The target, a universal stress protein: MGKIKKILFCTDFSNNSNWAFSYAVDLAKIYRAFLYIIHVISKGEYLDHISIYIPPDVYKKIEEENERYINESFKENCLPQLGDYKDYEFIIKQGTPFVEIIKFAKEKKVDIIMMGTHGKTALTHVLFGSTAENVVRKAPCPVLTIRHPSKQIDI

The starting design, an 85-residue minibinder: MSFDDDNFLELRLKVKSPDGDLELEVTLSGPVTNPEQVEIMRELAFYALRMFARYSGDDENAREIVARVLREVADFLEKLKKRRR

Predicted complex (target, then binder):
Amino acid sequence: MGKIKKILFCTDFSNNSNWAFSYAVDLAKIYRAFLYIIHVISKGEYLDHISIYIPPDVYKKIEEENERYINESFKENCLPQLGDYKDYEFIIKQGTPFVEIIKFAKEKKVDIIMMGTHGKTALTHVLFGSTAENVVRKAPCPVLTIRHPSKQIDI
Amino acid sequence: MSFDDDNFLELRLKVKSPDGDLELEVTLSGPVTNPEQVEIMRELAFYALRMFARYSGDDENAREIVARVLREVADFLEKLKKRRR
């Protein structure tokens, strides 16, 4: 027991991700592993259709405000589940989610990636999000995906 | 459960209500190309099965499925361990 020392949990703060996070914390406690918690701000989600007319300083201010909102979401949704567990780090990245996740996993040499299978548009008939599918396919380490479609209808 | 390649393990677990609604799905996937990866995957497979069993606690059919899958995973990983050394 002890081969798992670094866990990477990927979150989009959806109900599925928040529920799945409890299992990442549980695994971290079992192995006394360091828990990296990553959120990737997708440029496509916020800026895909924004023209280059936004001045760089205004764009940077928008990024700073979004980052502040995300830190508040972490405090609301993840901090309570961590409780007294101290061996964690919350990481915010910007870019293509699966690319940034894979890059971070390689850089930190994480032993496992954990994530929920559905994002913010979590419909029961929607399979893995494209992020989860690409992470499973391209990860340098094991990937554990968790789906709990609480009150959603399975098709 | 699928053991599609000697170098890769994929474990899929689903719990459904009596009405057929999906209540939990857990998928573990990863490489098993060397003894270290085999050991890591063995530990993760047992954890995934424990998570599945804890969620399905009172369902006797789910417990029987977990026990069967545990034996199959253990046998598969032991087979890989002997071949890899």

The site combines a strand edge with a largely hydrophobic face. The binder's second strand pairs backbone to backbone with target V143, T145 and R147, while its second helix lies across target I4, Y23, L27, I30, I112, P142 and L144. All structures and binding outcomes here come from computation, not experiment. Each candidate is built on, and compared with, the baseline, meaning the best design so far.

The first candidate carries S29V, M51I and Y55V. Binder S29 pairs with the backbone of target V143, M51 packs against target Y23 and I146, and Y55 hydrogen-bonds to target H148. The set is predicted to strengthen binding greatly, and all three substitutions enter the baseline. V29 keeps the pairing and adds contact with target V136, I51 stays on Y23, and V55 rests on target W19. Valine suits a strand and offers nonpolar surface that serine lacks, a plausible contribution, though no substitution is tested alone.

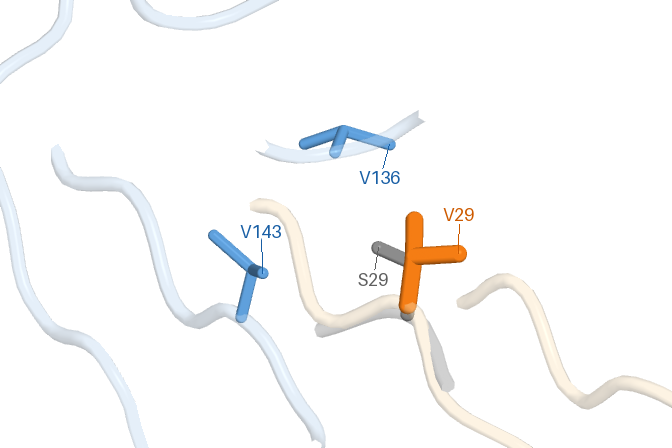
Binder S29V beside target V136 and V143, with the old side chain gray, the new one orange and target residues blue. Each close-up shows one of several predicted models, with close polar atoms joined by dashes; the text follows the consensus of the predictions, so the two can differ.

Next come E25R and L44E. Binder E25 pairs with target R147, and L44 nestles among target I4, I112 and P142. This candidate is far inferior by the score, with no reliable bound arrangement. Arginine would face a like charge, and glutamate would bring charge into a greasy pocket; either could be responsible.

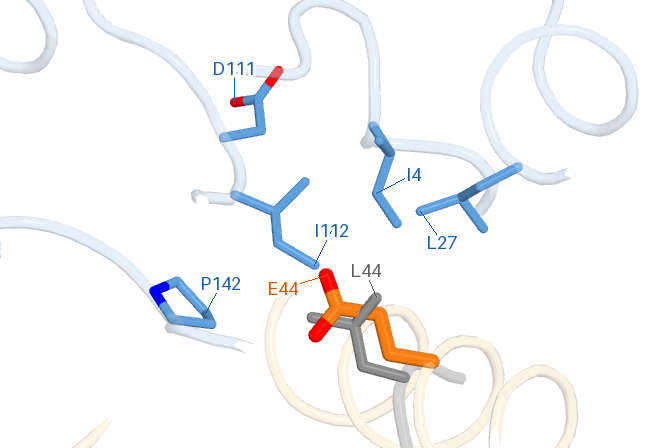
Binder L44E with target I4, L27, I112 and P142.

L22N and V26A alter a binder loop residue lying on target P149 and a strand residue that grazes target L144, T145 and I146. Binding is predicted to weaken sharply. Both new residues keep similar contacts, while binder E23 loses its salt bridge to target R147. The contacts do little to explain so large a drop.

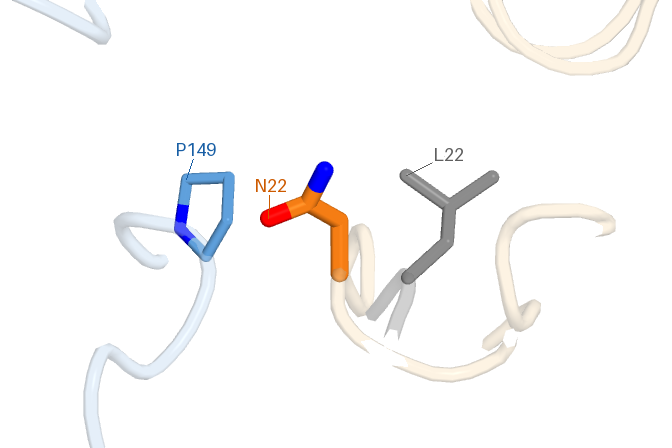
Binder L22N beside target P149.

Another candidate combines D21E, T27Y and Y47K. Binder D21 touches target S150 and K151, and T27 pairs with target T145. Binder Y47 hydrogen-bonds to target Y23 and D26 and packs against L27 and I30. By the score the result is much inferior, and the complex cannot be modelled with confidence. Lysine probably makes a poor replacement for a ring on this nonpolar patch.

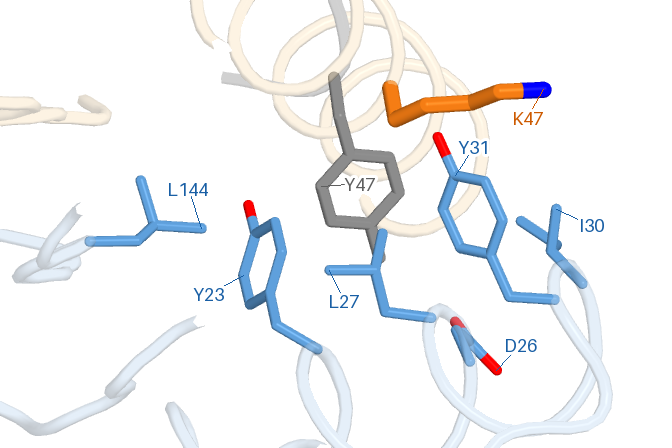
Binder Y47K among target Y23, D26, L27 and I30.

L28W and V29L enlarge neighbours on the binder's strand, which touch target L144 and V136 respectively. The pair is predicted to weaken binding severely, leaving the binder's placement uncertain. Tryptophan may crowd the strand pairing, although its effect cannot be separated from leucine's.

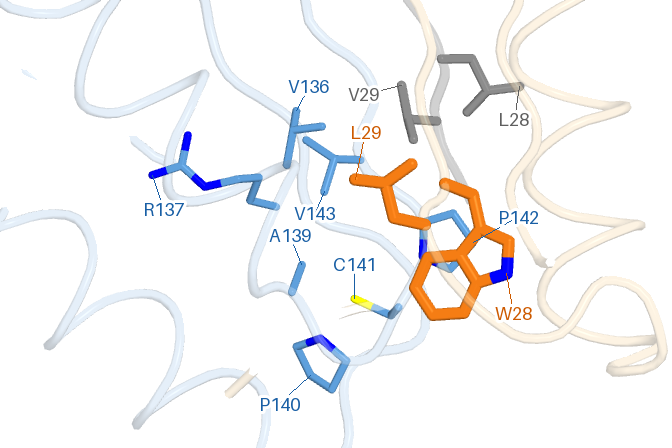
Binder L28W and V29L near target V136, P142 and V143.

With L22M, L44F and Y47V, the affected contacts are with target P149, the pocket at target I4, and the patch at target L27 and I30. The candidate proves far inferior by the score and has no dependable pose. Hydrophobicity alone seems insufficient: phenylalanine may overfill the pocket while valine leaves the patch uncovered.

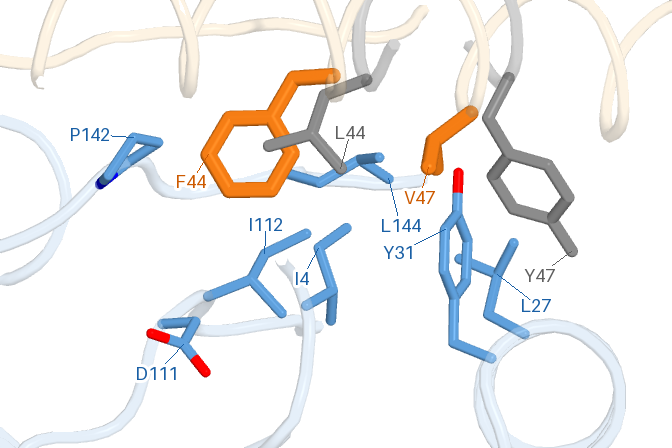
Binder Y47V and L44F with target I4, L27, I112, P142 and L144.

L22F, L28E and Y47D replace binder residues resting on target P149, L144 and the L27 patch, in that order. Predicted binding weakens drastically, and no trustworthy complex emerges. Carboxylates are costly to bury against nonpolar groups, and D47 might also be repelled by target D26.

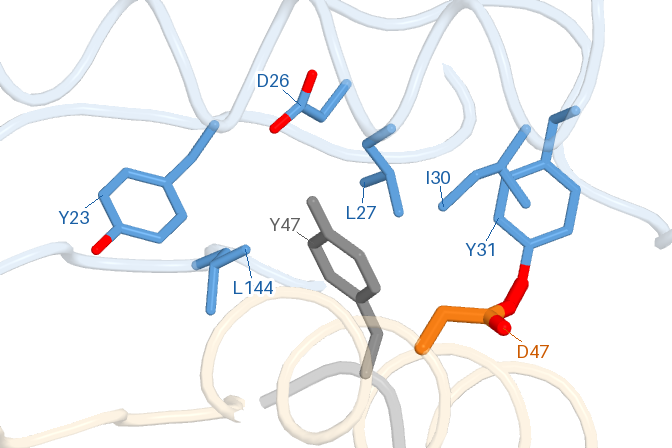
Binder Y47D among target Y23, D26, L27 and L144.

The next substitutions are L22M, L24F and A48R. Binder L22 lies on target P149, L24 brushes target W19 and R147, and A48 just reaches target L144. Together they are much inferior by the score. F24 packs against W19 and P149, but M22 and R48 hold no lasting contact, and binder L44 slips off target P142. A long, charged side chain so near L144 may disturb how the helix sits.

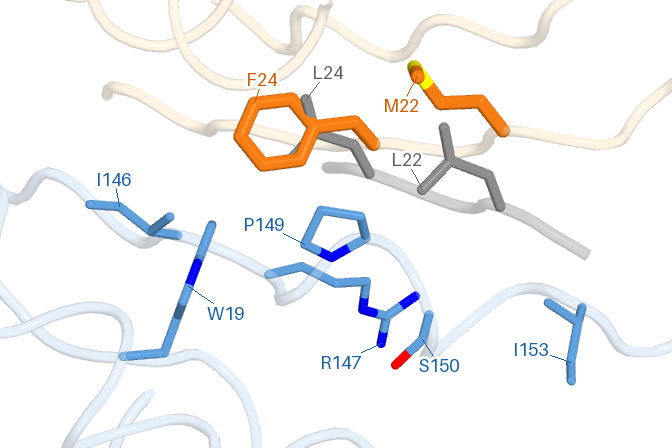
Binder L24F and L22M near target W19, R147 and P149.

L44K and I51S change the binder residues that fill the target's I4 pocket and cover its Y23. A large weakening of binding is predicted, with no credible docking. Both exchange hydrophobic packing for polar groups, which likely undermines the helix's contact face.

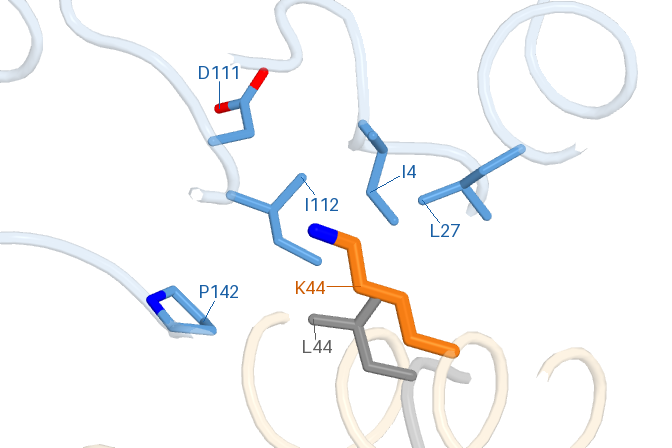
Binder L44K with target I4, L27, I112 and P142.

Now consider E23R, V29M and I51V. Binder E23 forms a salt bridge with target R147, V29 contacts target V136, and I51 contacts target Y23. Predicted binding is essentially unchanged, and the baseline stays. M29 and V51 keep those partners; R23 gives up its bridge, while binder R54 gains one with target D26. The E23 bridge appears dispensable, unless other changes offset its loss.

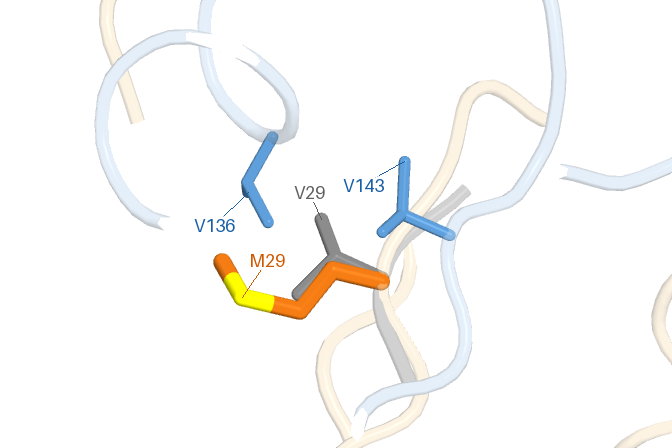
Binder V29M beside target V136 and V143.

L44D and R54K involve the binder's leucine in the target's I4 pocket and an arginine that skims target Y23. The score rates this candidate far inferior, and its binding mode is unresolved. As R54K conserves charge, the likelier cause is a short, charged aspartate in a hydrophobic pocket.

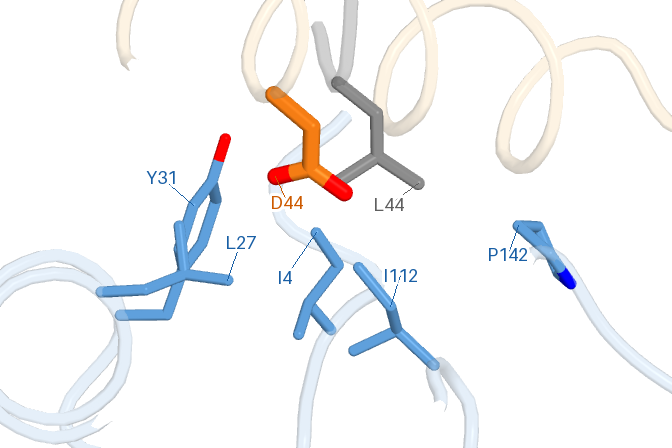
Binder L44D with target I4, L27, I112 and P142.

E23K, E43D and Y47F follow. Binder E23 bridges to target R147, E43 hydrogen-bonds to target G2 and Y31, and Y47 hydrogen-bonds to target Y23 and D26. The combination is predicted to strengthen binding, and all three join the baseline. K23 only grazes the target, and D43 keeps the bond to Y31. F47 packs against target Y23, D26, L27, I30 and L144, while binder L44 gains target L27 and binder I51 gains target I146. The ring, which lysine, valine and aspartate all lacked, seems to matter more than the hydroxyl, though the credit is shared.

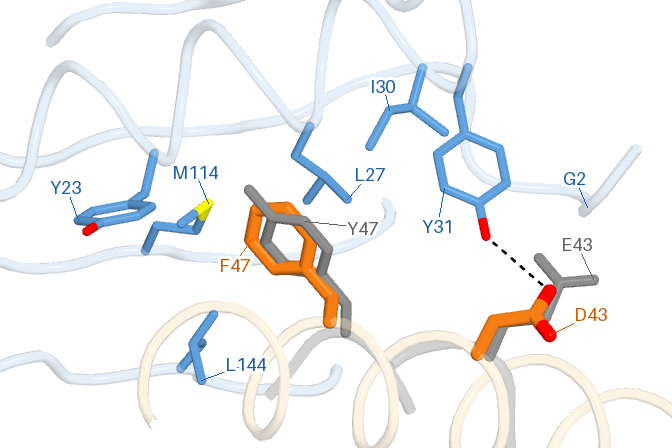
Binder Y47F and E43D with target Y23, L27, I30, Y31 and L144.

P31F, M41L and L44F change binder residues that all touch target P142, with L44 also meeting target I4, L27 and I112. The outcome is markedly inferior by the score, without a convincing bound structure. Added rings may crowd this corner, consistent with the earlier candidate containing L44F.

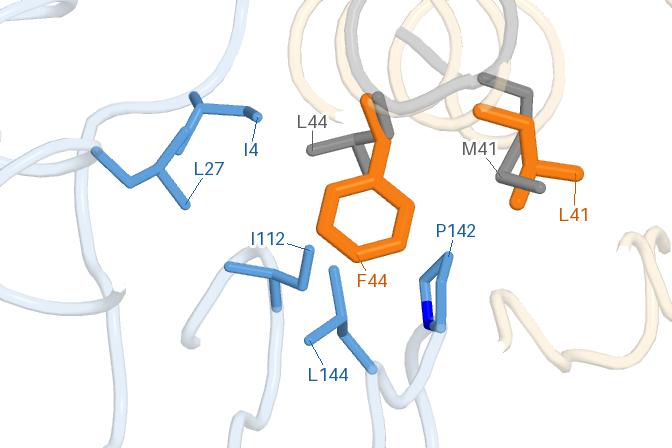
Binder L44F and M41L around target I4, I112 and P142.

In L22E, K23I and I51L, the outgoing binder residues respectively sit on target P149, skim target R147 to P149, and cover target Y23 and I146. Binding is predicted to weaken greatly. I23 and L51 keep similar contacts, but E22 hardly reaches the target and binder V55 leaves target W19. Lost nonpolar packing may contribute, though the cause is unclear.

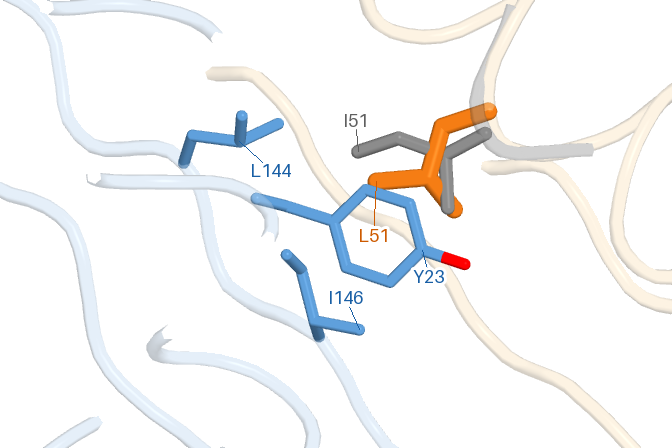
Binder I51L with target Y23, L144 and I146.

L24I and P31L replace binder strand residues packed against target W19 and P142, respectively. This candidate is superior by the score, and both substitutions pass into the baseline. Yet I24 touches the target only lightly and L31 has no stable contact. Binder I40 and D43 gain packing on target D111 and Y31, while binder L22 leaves target P149 and binder K14 nears the like-charged target R147. These mixed changes do not clearly explain the gain; isoleucine's preference for strands might help.

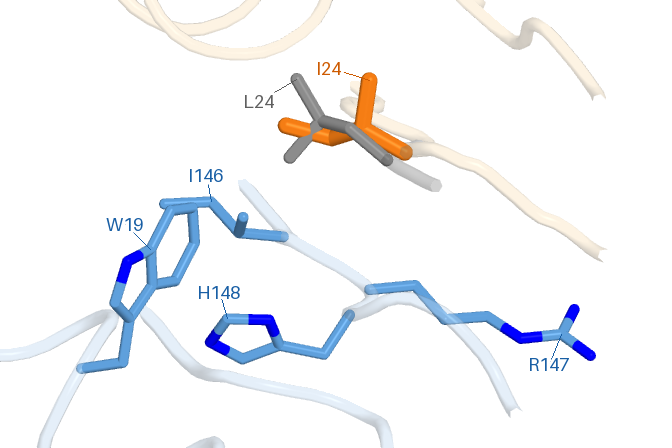
Binder L24I near target W19, I146 and R147.

Of I40L, V69I and R84L, only the first lies at the interface, where binder I40 packs against target I4 and D111. The prediction is for much weaker binding. L40 trades D111 for target P142, positions 69 and 84 remain out of contact, and binder V55 loses target W19. The helix may have shifted, but effects on the binder's own fold are also possible.

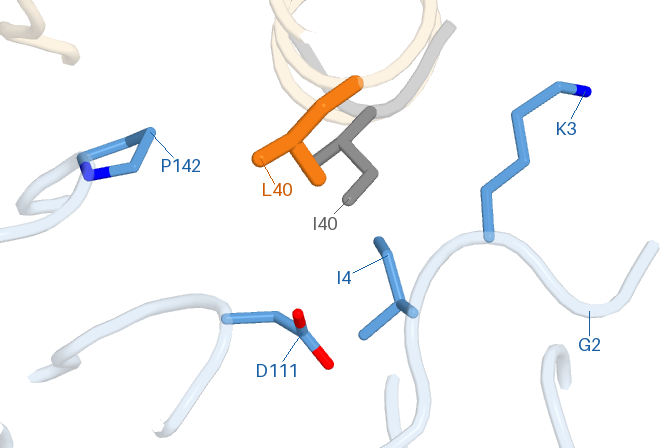
Binder I40L with target I4, D111 and P142.

V29W, R50V and R54K alter binder V29 on target V136, R50 at the fringe of target I30, and R54, which packs on target Y23 and bridges to D26. The set scores as far inferior. W29 adds packing on target V143 and a hydrogen bond to T145, V50 stays marginal, and K54 keeps the bridge but loses Y23. Binder I40 also loses target D111. The strand's extra contacts may not make up for poorer packing along the helix.

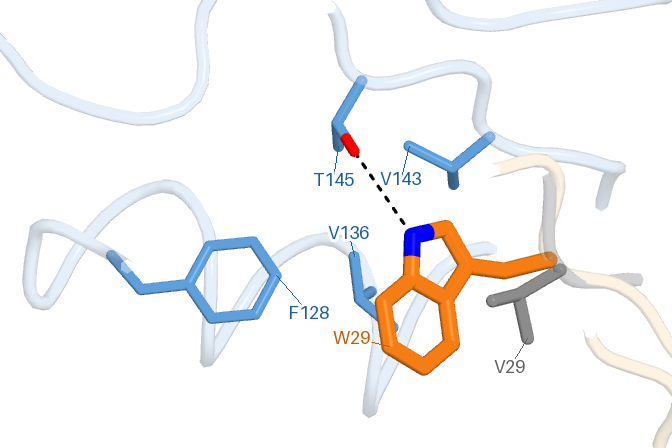
Binder V29W with target V136, V143 and T145.

The best design overall carries E23K, L24I, S29V, P31L, E43D, Y47F, M51I and Y55V. It is predicted to bind far more strongly than the start, with a confidently modelled interface.

Its sequence: MSFDDDNFLELRLKVKSPDGDLKIEVTLVGLVTNPEQVEIMRDLAFFALRIFARVSGDDENAREIVARVLREVADFLEKLKKRRR

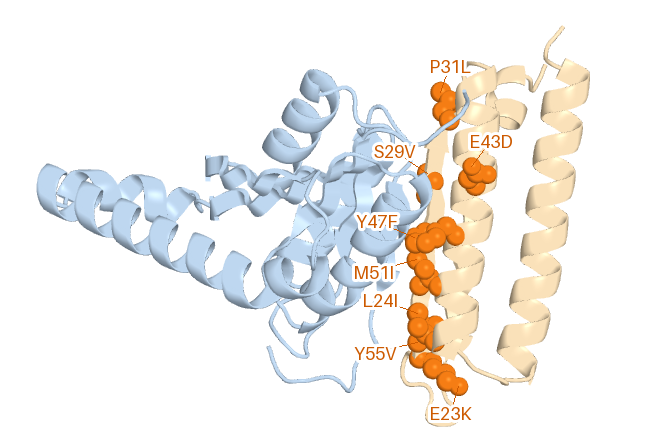
The final complex, with the target pale blue, the binder pale orange and side chains that differ from the start as orange spheres.

The predictions favor a binder that pairs positions 25, 27 and 29 with the backbone of target R147, T145 and V143, with leucine at 28 on target L144 and a moderate hydrophobe, valine or methionine, at 29. On the helix, they favor leucine at 44 in the pocket of target I4, I112 and P142, and an aromatic ring, phenylalanine in the best design, at 47 over target Y23, L27, I30 and L144. Branched aliphatic residues at 40, 51 and 55 cover target I4, Y23 and W19. Polar partners sit around this core: binder E25 with target R147, D43 with target Y31, and R54 with target D26.

They disfavor charge at binder positions 28, 44 and 47, and large rings at 28, 29 and 44. Every candidate replacing L22 also scores poorly, for less evident reasons. Because substitutions always come in groups, these preferences are inferred from patterns across candidates.